A phenylalanine on a helix, with leucine, methionine and alanine side chains nearby, is the most distinctive residue of this site on 50S ribosomal protein L29 from Candidatus Nomurabacteria. The starting binder is an 89-residue helical minibinder. All structures and outcomes here are model predictions, untested by experiment.

Target sequence: MKENNNIERNTNFDFKLPKSFKSTEDAEEFGKNATQKQIEVLKTRREQLLIEFQEEMKKSRNQKAANIATQAQFCREAFEAYEKKLKSIK

Starting binder: MEESKKKLKKLMNKYLEKAKKYLKELDEILEKTKDEELRKEIQKVQKKIMRLLYELVGSDDLEKIEKIFKKITKLFNDFIKKYKKRKKQ

Backbone model:
Amino acid sequence: MKENNNIERNTNFDFKLPKSFKSTEDAEEFGKNATQKQIEVLKTRREQLLIEFQEEMKKSRNQKAANIATQAQFCREAFEAYEKKLKSIK
Amino acid sequence: MEESKKKLKKLMNKYLEKAKKYLKELDEILEKTKDEELRKEIQKVQKKIMRLLYELVGSDDLEKIEKIFKKITKLFNDFIKKYKKRKKQ
Repeated sequence: MKENNNIERNTNFDFKLPKSFKSTEDAEEFGKNATQKQIEVLKTRREQLLIEFQEEMKKSRNQKAANIATQAQFCREAFEAYEKKLKSIK
Repeated sequence: MEESKKKLKKLMNKYLEKAKKYLKELDEILEKTKDEELRKEIQKVQKKIMRLLYELVGSDDLEKIEKIFKKITKLFNDFIKKYKKRKKQ
């Protein structure tokens, strides 16, 4: 159906998305200032990170996988911060 | 409710850091161990912890993440106890 190229091109077009988050504070700051489109990309990125987690786990790259899990959690914190901001605006 | 989300976030980050430390300690033992049966046991424990980490990150419930982390800690502690006993032989 839709090619992965469309998803990657959309991600490249929105190049304000950070490669990684340094902390909960960093993730929440990004989420509060993010656009809806950036948040949609972050939700997709979290899903992809969890797939990569399982792949690295299969390869016994446990430290790399654990770091991926941390990044997936930061992505969640970012889009939850965005959603909290939306509720306050109503 | 927002206080629960704040506490969950704090505990999640704490549990992830502790799990990473447990995995690092297991890696250090694995690096210095030549016994193939022990190496397989370490890798088996690491895999179990990693599966629980996957569940941990997907959880949005304080009680659930506490239960998952207790399992991670038990896996680590049970192995360390066995390892110390084996090393004395």

Substitutions are always in the binder, and target residues are marked as such.

## Design 1: E2Y/L16F

Loop residue E2 forms a salt bridge with target K84, and L16, on helix 1, rests against target Q73. The predicted call for E2Y/L16F is reduced binding. The variant cannot be placed reliably, so its contacts are unknown. Either the lost charge or the added bulk could be responsible.

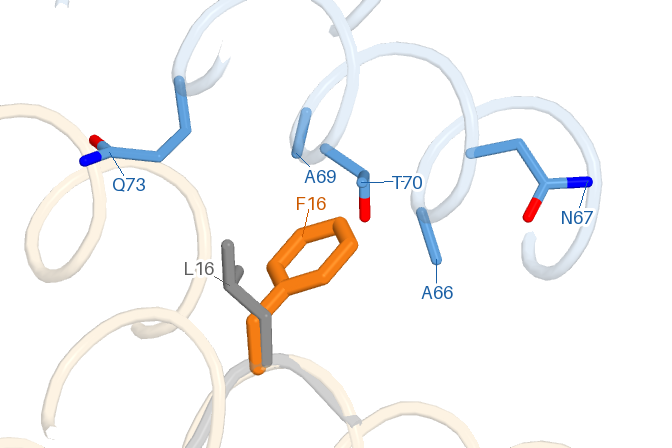
L16F overlaid on the earlier pose near target A66, T70 and Q73, with the old side chain gray, the new one orange and target residues blue. Here and below, any dashes link polar atoms that lie close in one sampled model; the discussion ignores those that don't recur across predictions.

## Design 2: L53E/Y54P

On helix 2, L53 contacts target F53, while Y54 lies against target L50, F53 and Q54. This pair is predicted to weaken the interaction, and no dependable pose emerges. Glutamate brings charge to a nonpolar patch, and proline removes a ring and may distort the helix. The starting design stays.

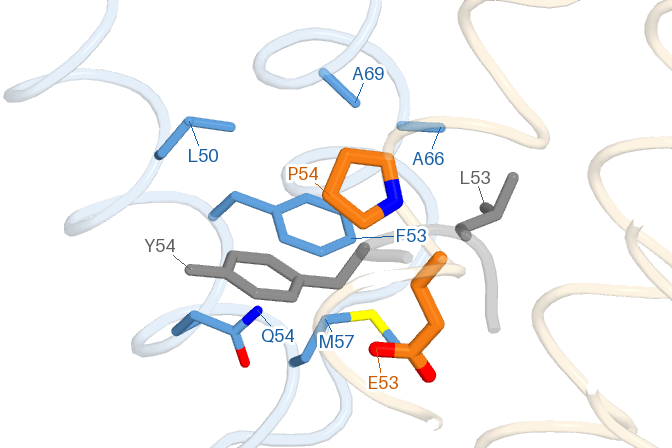
L53E/Y54P near target L50, F53, Q54 and A66.

## Design 3: Q43K/K47F

Also on helix 2, Q43 has no steady target contact and K47 only grazes target S60. Together, the substitutions appear favorable to modelled binding, making this the best design so far. K43 finds no steady partner, but F47 settles against target M57. A ring against methionine plausibly extends the nonpolar interface, though neither substitution is tried alone.

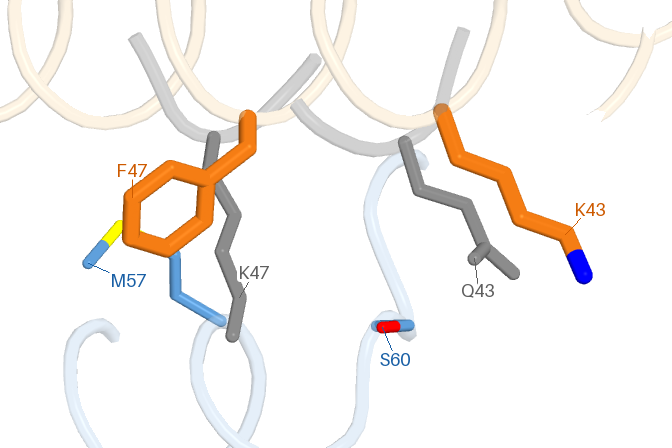
Q43K/K47F near target M57 and S60.

## Design 4: L53E

In the best design so far, L53 touches target F53 and A66. The L53E variant shows greatly reduced predicted binding and has no reliable pose. This substitution is harmful by itself, probably because neither neighbor can compensate a buried carboxylate.

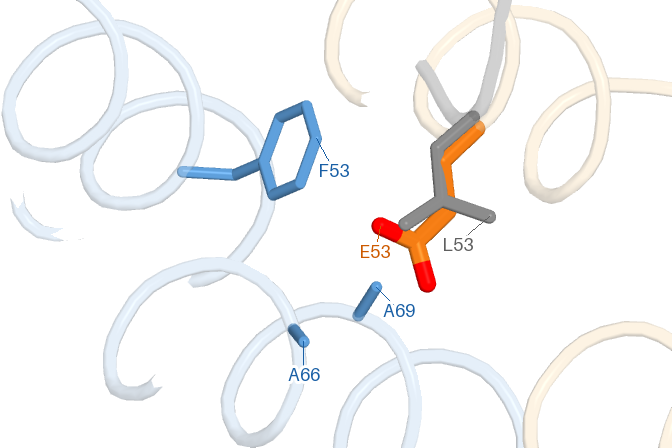
L53E near target F53, A66 and A69.

## Design 5: F47D/Y54M

F47 meets target M57, and Y54 meets target F53 and Q54. With F47D/Y54M, the interface is predicted to bind worse, and its geometry is unresolved. Both rings disappear and a charge arrives beside methionine, so either change could explain the loss.

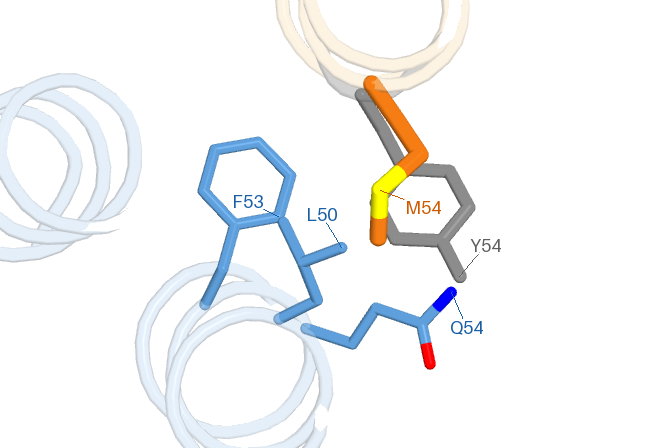
Y54M near target L50, F53 and Q54.

## Design 6: Y54H

Here only Y54, against target F53 and Q54, changes. The computed verdict is reduced binding, without a trustworthy pose. Histidine is smaller and more polar, and may cover this surface less well than tyrosine.

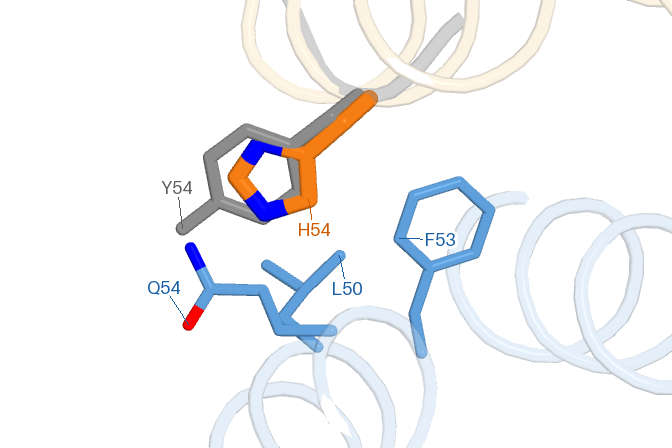
Y54H near target L50, F53 and Q54.

## Design 7: V57T

V57, late in helix 2, contacts target A69 and makes a backbone hydrogen bond to target R46. V57T is predicted to weaken the interaction sharply, leaving the binder's placement uncertain. Threonine keeps valine's shape but swaps a methyl for a hydroxyl, suggesting that this spot needs a nonpolar group.

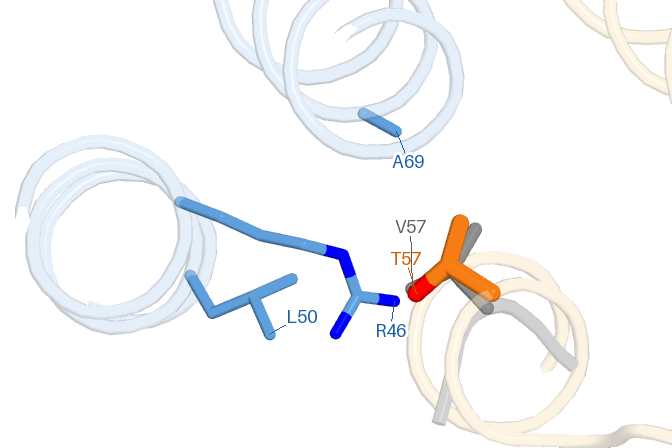
V57T near target R46, L50 and A69.

## Design 8: M50R

M50, on helix 2, nestles among target F53, M57, N62 and A65. Arginine here appears highly unfavorable to predicted binding, and no credible pose results. Its long, charged side chain probably cannot be accommodated in this largely nonpolar hollow.

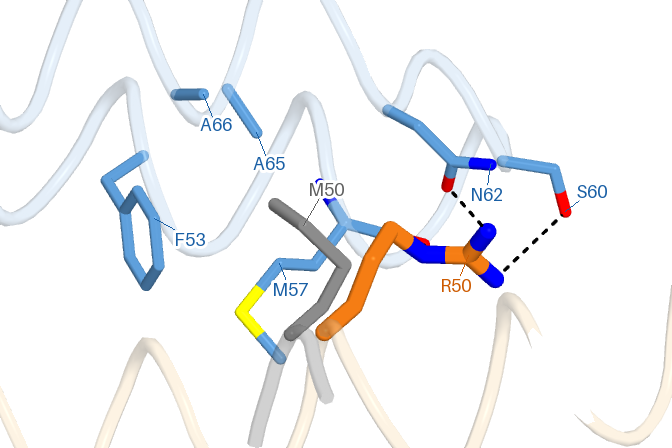
M50R near target F53, M57, N62 and A65.

## Design 9: Y54W/S59Q

Y54 lies against target F53 and Q54, and the backbone of loop residue S59 hydrogen-bonds to target R76. The variant shows reduced binding in the model, with no settled pose. Tryptophan may fit less well than tyrosine, or glutamine may disturb the loop.

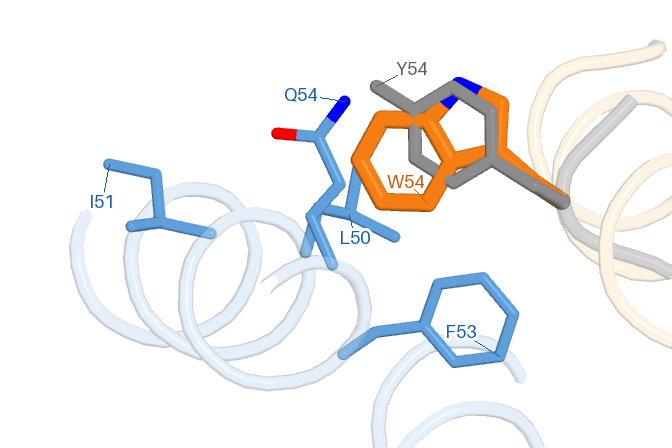
Y54W near target L50, F53 and Q54.

## Design 10: K9R

K9, on helix 1, touches target T24 and E77 and forms a salt bridge with target E28. With K9R, the interface is predicted to bind better, and the substitution is carried forward. R9 keeps the E28 bridge and E77 contact while adding a bridge to target E80. Arginine's broad charged head likely spans this acidic cluster better.

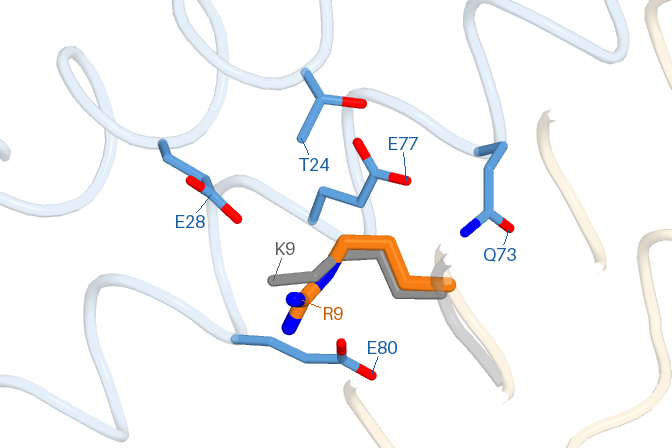
K9R near target T24, E28, E77 and E80.

## Design 11: L8H/Q46G

L8, on helix 1, brushes target R76, and Q46, on helix 2, now only skims target N62. The prediction is enhanced binding, so both substitutions are kept. The new residues remain marginal contacts, but binder L23 and D27 now reach target N62, D27 with a hydrogen bond. Binder K20 loses its hydrogen bond to target T70. Removing the glutamine side chain may make room around N62, although its effect is not isolated.

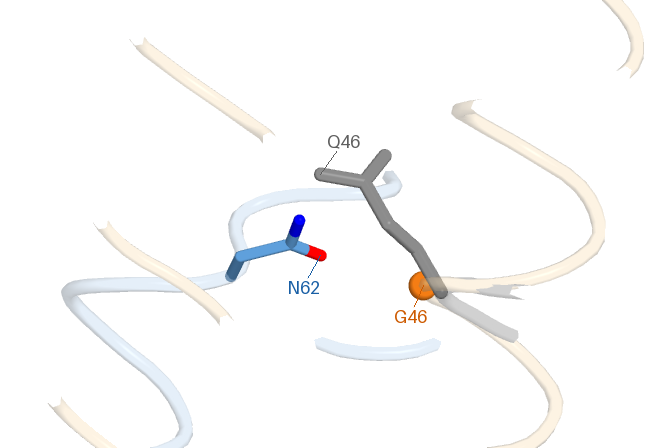
Q46G near target N62.

## Design 12: L26I/L53H

L26, on helix 1, lightly touches target N62, while L53 sits against target F53, A66 and A69. This pair is expected to weaken the interaction greatly and yields no reliable pose. A polar ring at 53 is the likelier cause, given the glutamate result, but I26 may contribute.

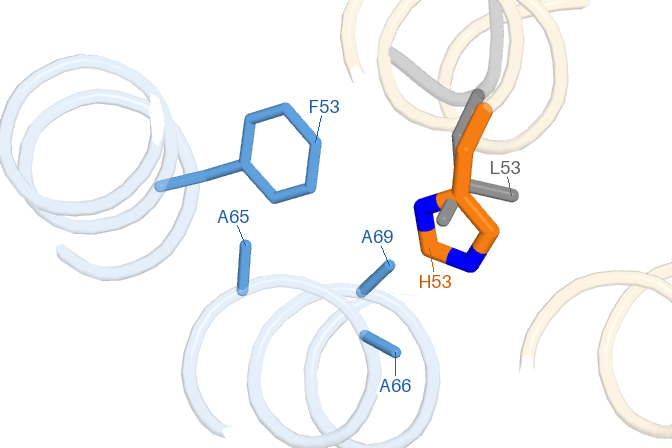
L53H overlaid on the earlier pose near target F53, A66 and A69.

## Design 13: L23Y/L53Y

L23, on helix 1, contacts target N62, and L53 meets target F53, A66 and A69. The two tyrosines appear strongly unfavorable to computed binding, and the pose is undetermined. Position 53 may need a compact, nonpolar side chain, though crowding at 23 is also possible.

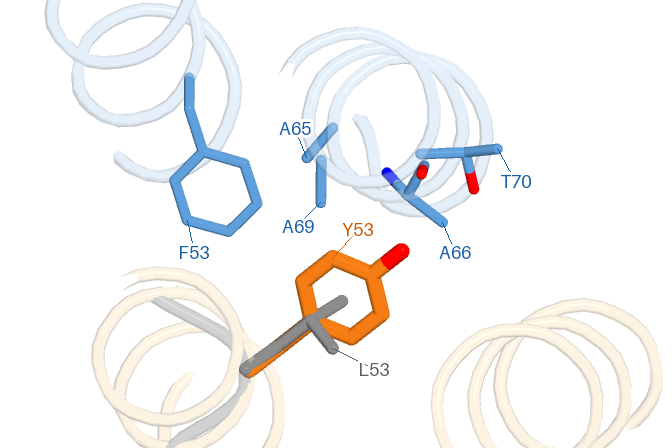
L53Y overlaid on the earlier pose near target F53, A66 and A69.

## Design 14: G58L

G58, at the end of helix 2, makes only glancing contact with target R46 and R76. The G58L variant shows improved predicted binding and becomes the best design so far. L58 brushes those residues and target L50, while binder K20 loses a hydrogen bond to target N67. These contacts hardly explain the gain; leucine may instead steady the helix.

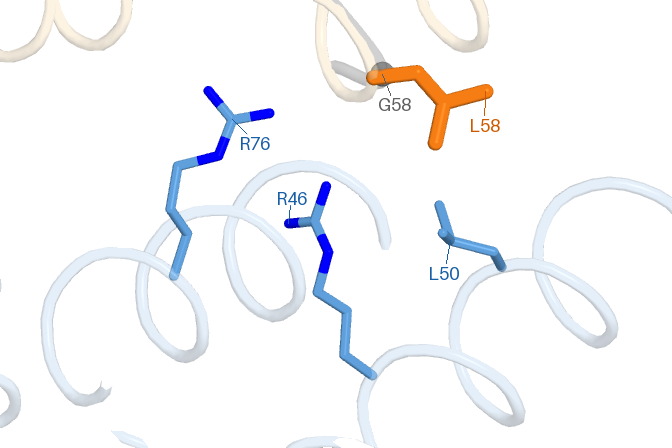
G58L near target R46, L50 and R76.

## Design 15: E36Q

E36, on helix 2, has no steady target partner. With E36Q, the interface is predicted to bind about the same. Q36 also makes no lasting contact, which probably explains the indifference, and the substitution is not kept.

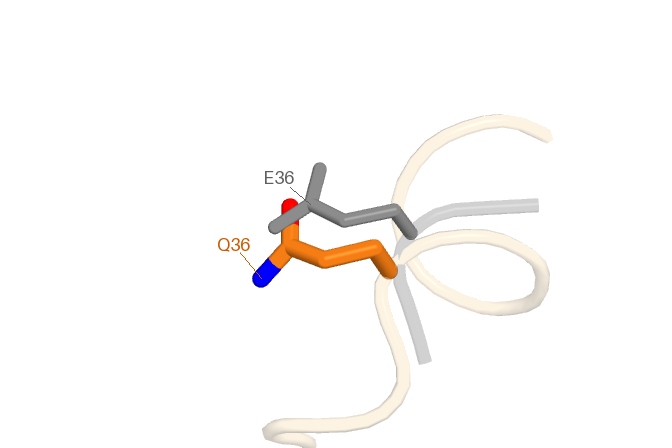
E36Q, with no target residue close enough to draw.

## Design 16: E17P/M50L

E17, on helix 1, makes no steady target contact, and M50 now touches target M57, N62 and A65. The modelled result is enhanced binding, and both substitutions are kept. Binder L50 holds those contacts and regains target F53, while P17 stays off the interface. Elsewhere on the binder, K5 gains a salt bridge to target E83, H8 contacts and hydrogen-bonds to target R76, and N13 loses its hydrogen bond to target E77. Leucine may fit the hollow better, or proline may reposition helix 1; the effects cannot be separated.

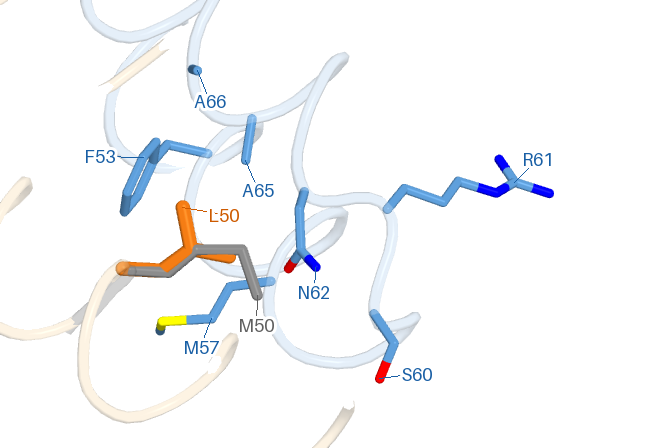
M50L near target F53, M57, N62 and A65.

## Design 17: E63K

E63, on helix 3, has no steady contact with the target. E63K is predicted to leave the interaction essentially unchanged and is not kept. K63 likewise finds no partner, so the charge here probably matters little.

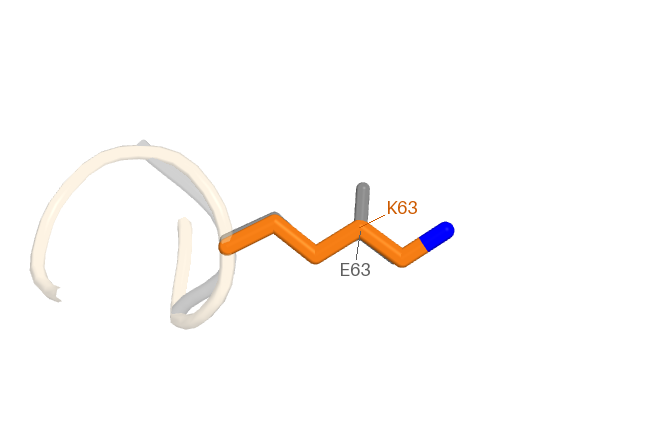
E63K, with no target residue close enough to draw.

## What the predictions favor

The best overall is design 16, carrying L8H/K9R/E17P/Q43K/Q46G/K47F/M50L/G58L. Its interface is modelled with confidence, and its predicted binding is far better than at the start.

Final binder: MEESKKKHRKLMNKYLPKAKKYLKELDEILEKTKDEELRKEIKKVGFKILRLLYELVLSDDLEKIEKIFKKITKLFNDFIKKYKKRKKQ

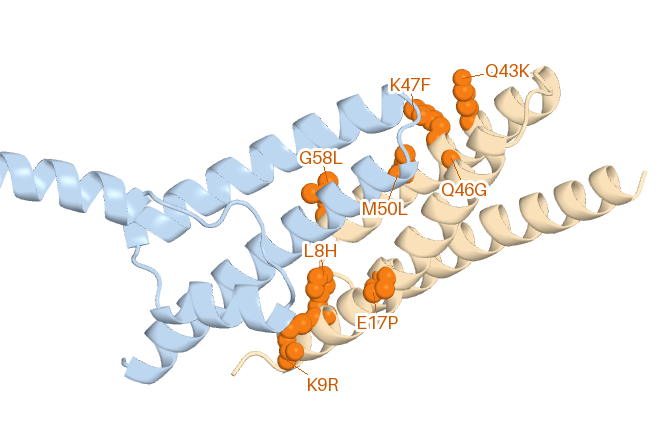
The final complex, with the target pale blue, the binder pale orange and side chains that differ from the start as orange spheres.

The predictions favor a nonpolar face on helix 2 covering target F53, M57, A65, A66 and A69. That means leucine at binder positions 50 and 53, valine at 57, and tyrosine at 54. Phenylalanine at 47 and glycine at 46 belong to improved pairs, while leucine at 58 helps by itself.

Around this core, they favor complementary polar groups, most clearly binder R9 facing the acidic cluster at target E28 and E77. The final model also pairs binder K5 with target E83, D27 with target N62, and H8 and D60 with target R76.

The main things to avoid are charge at binder positions 50 and 53 and a hydroxyl at 57. Every variant that replaces L53 or Y54 is predicted to bind worse, though most carry a second substitution.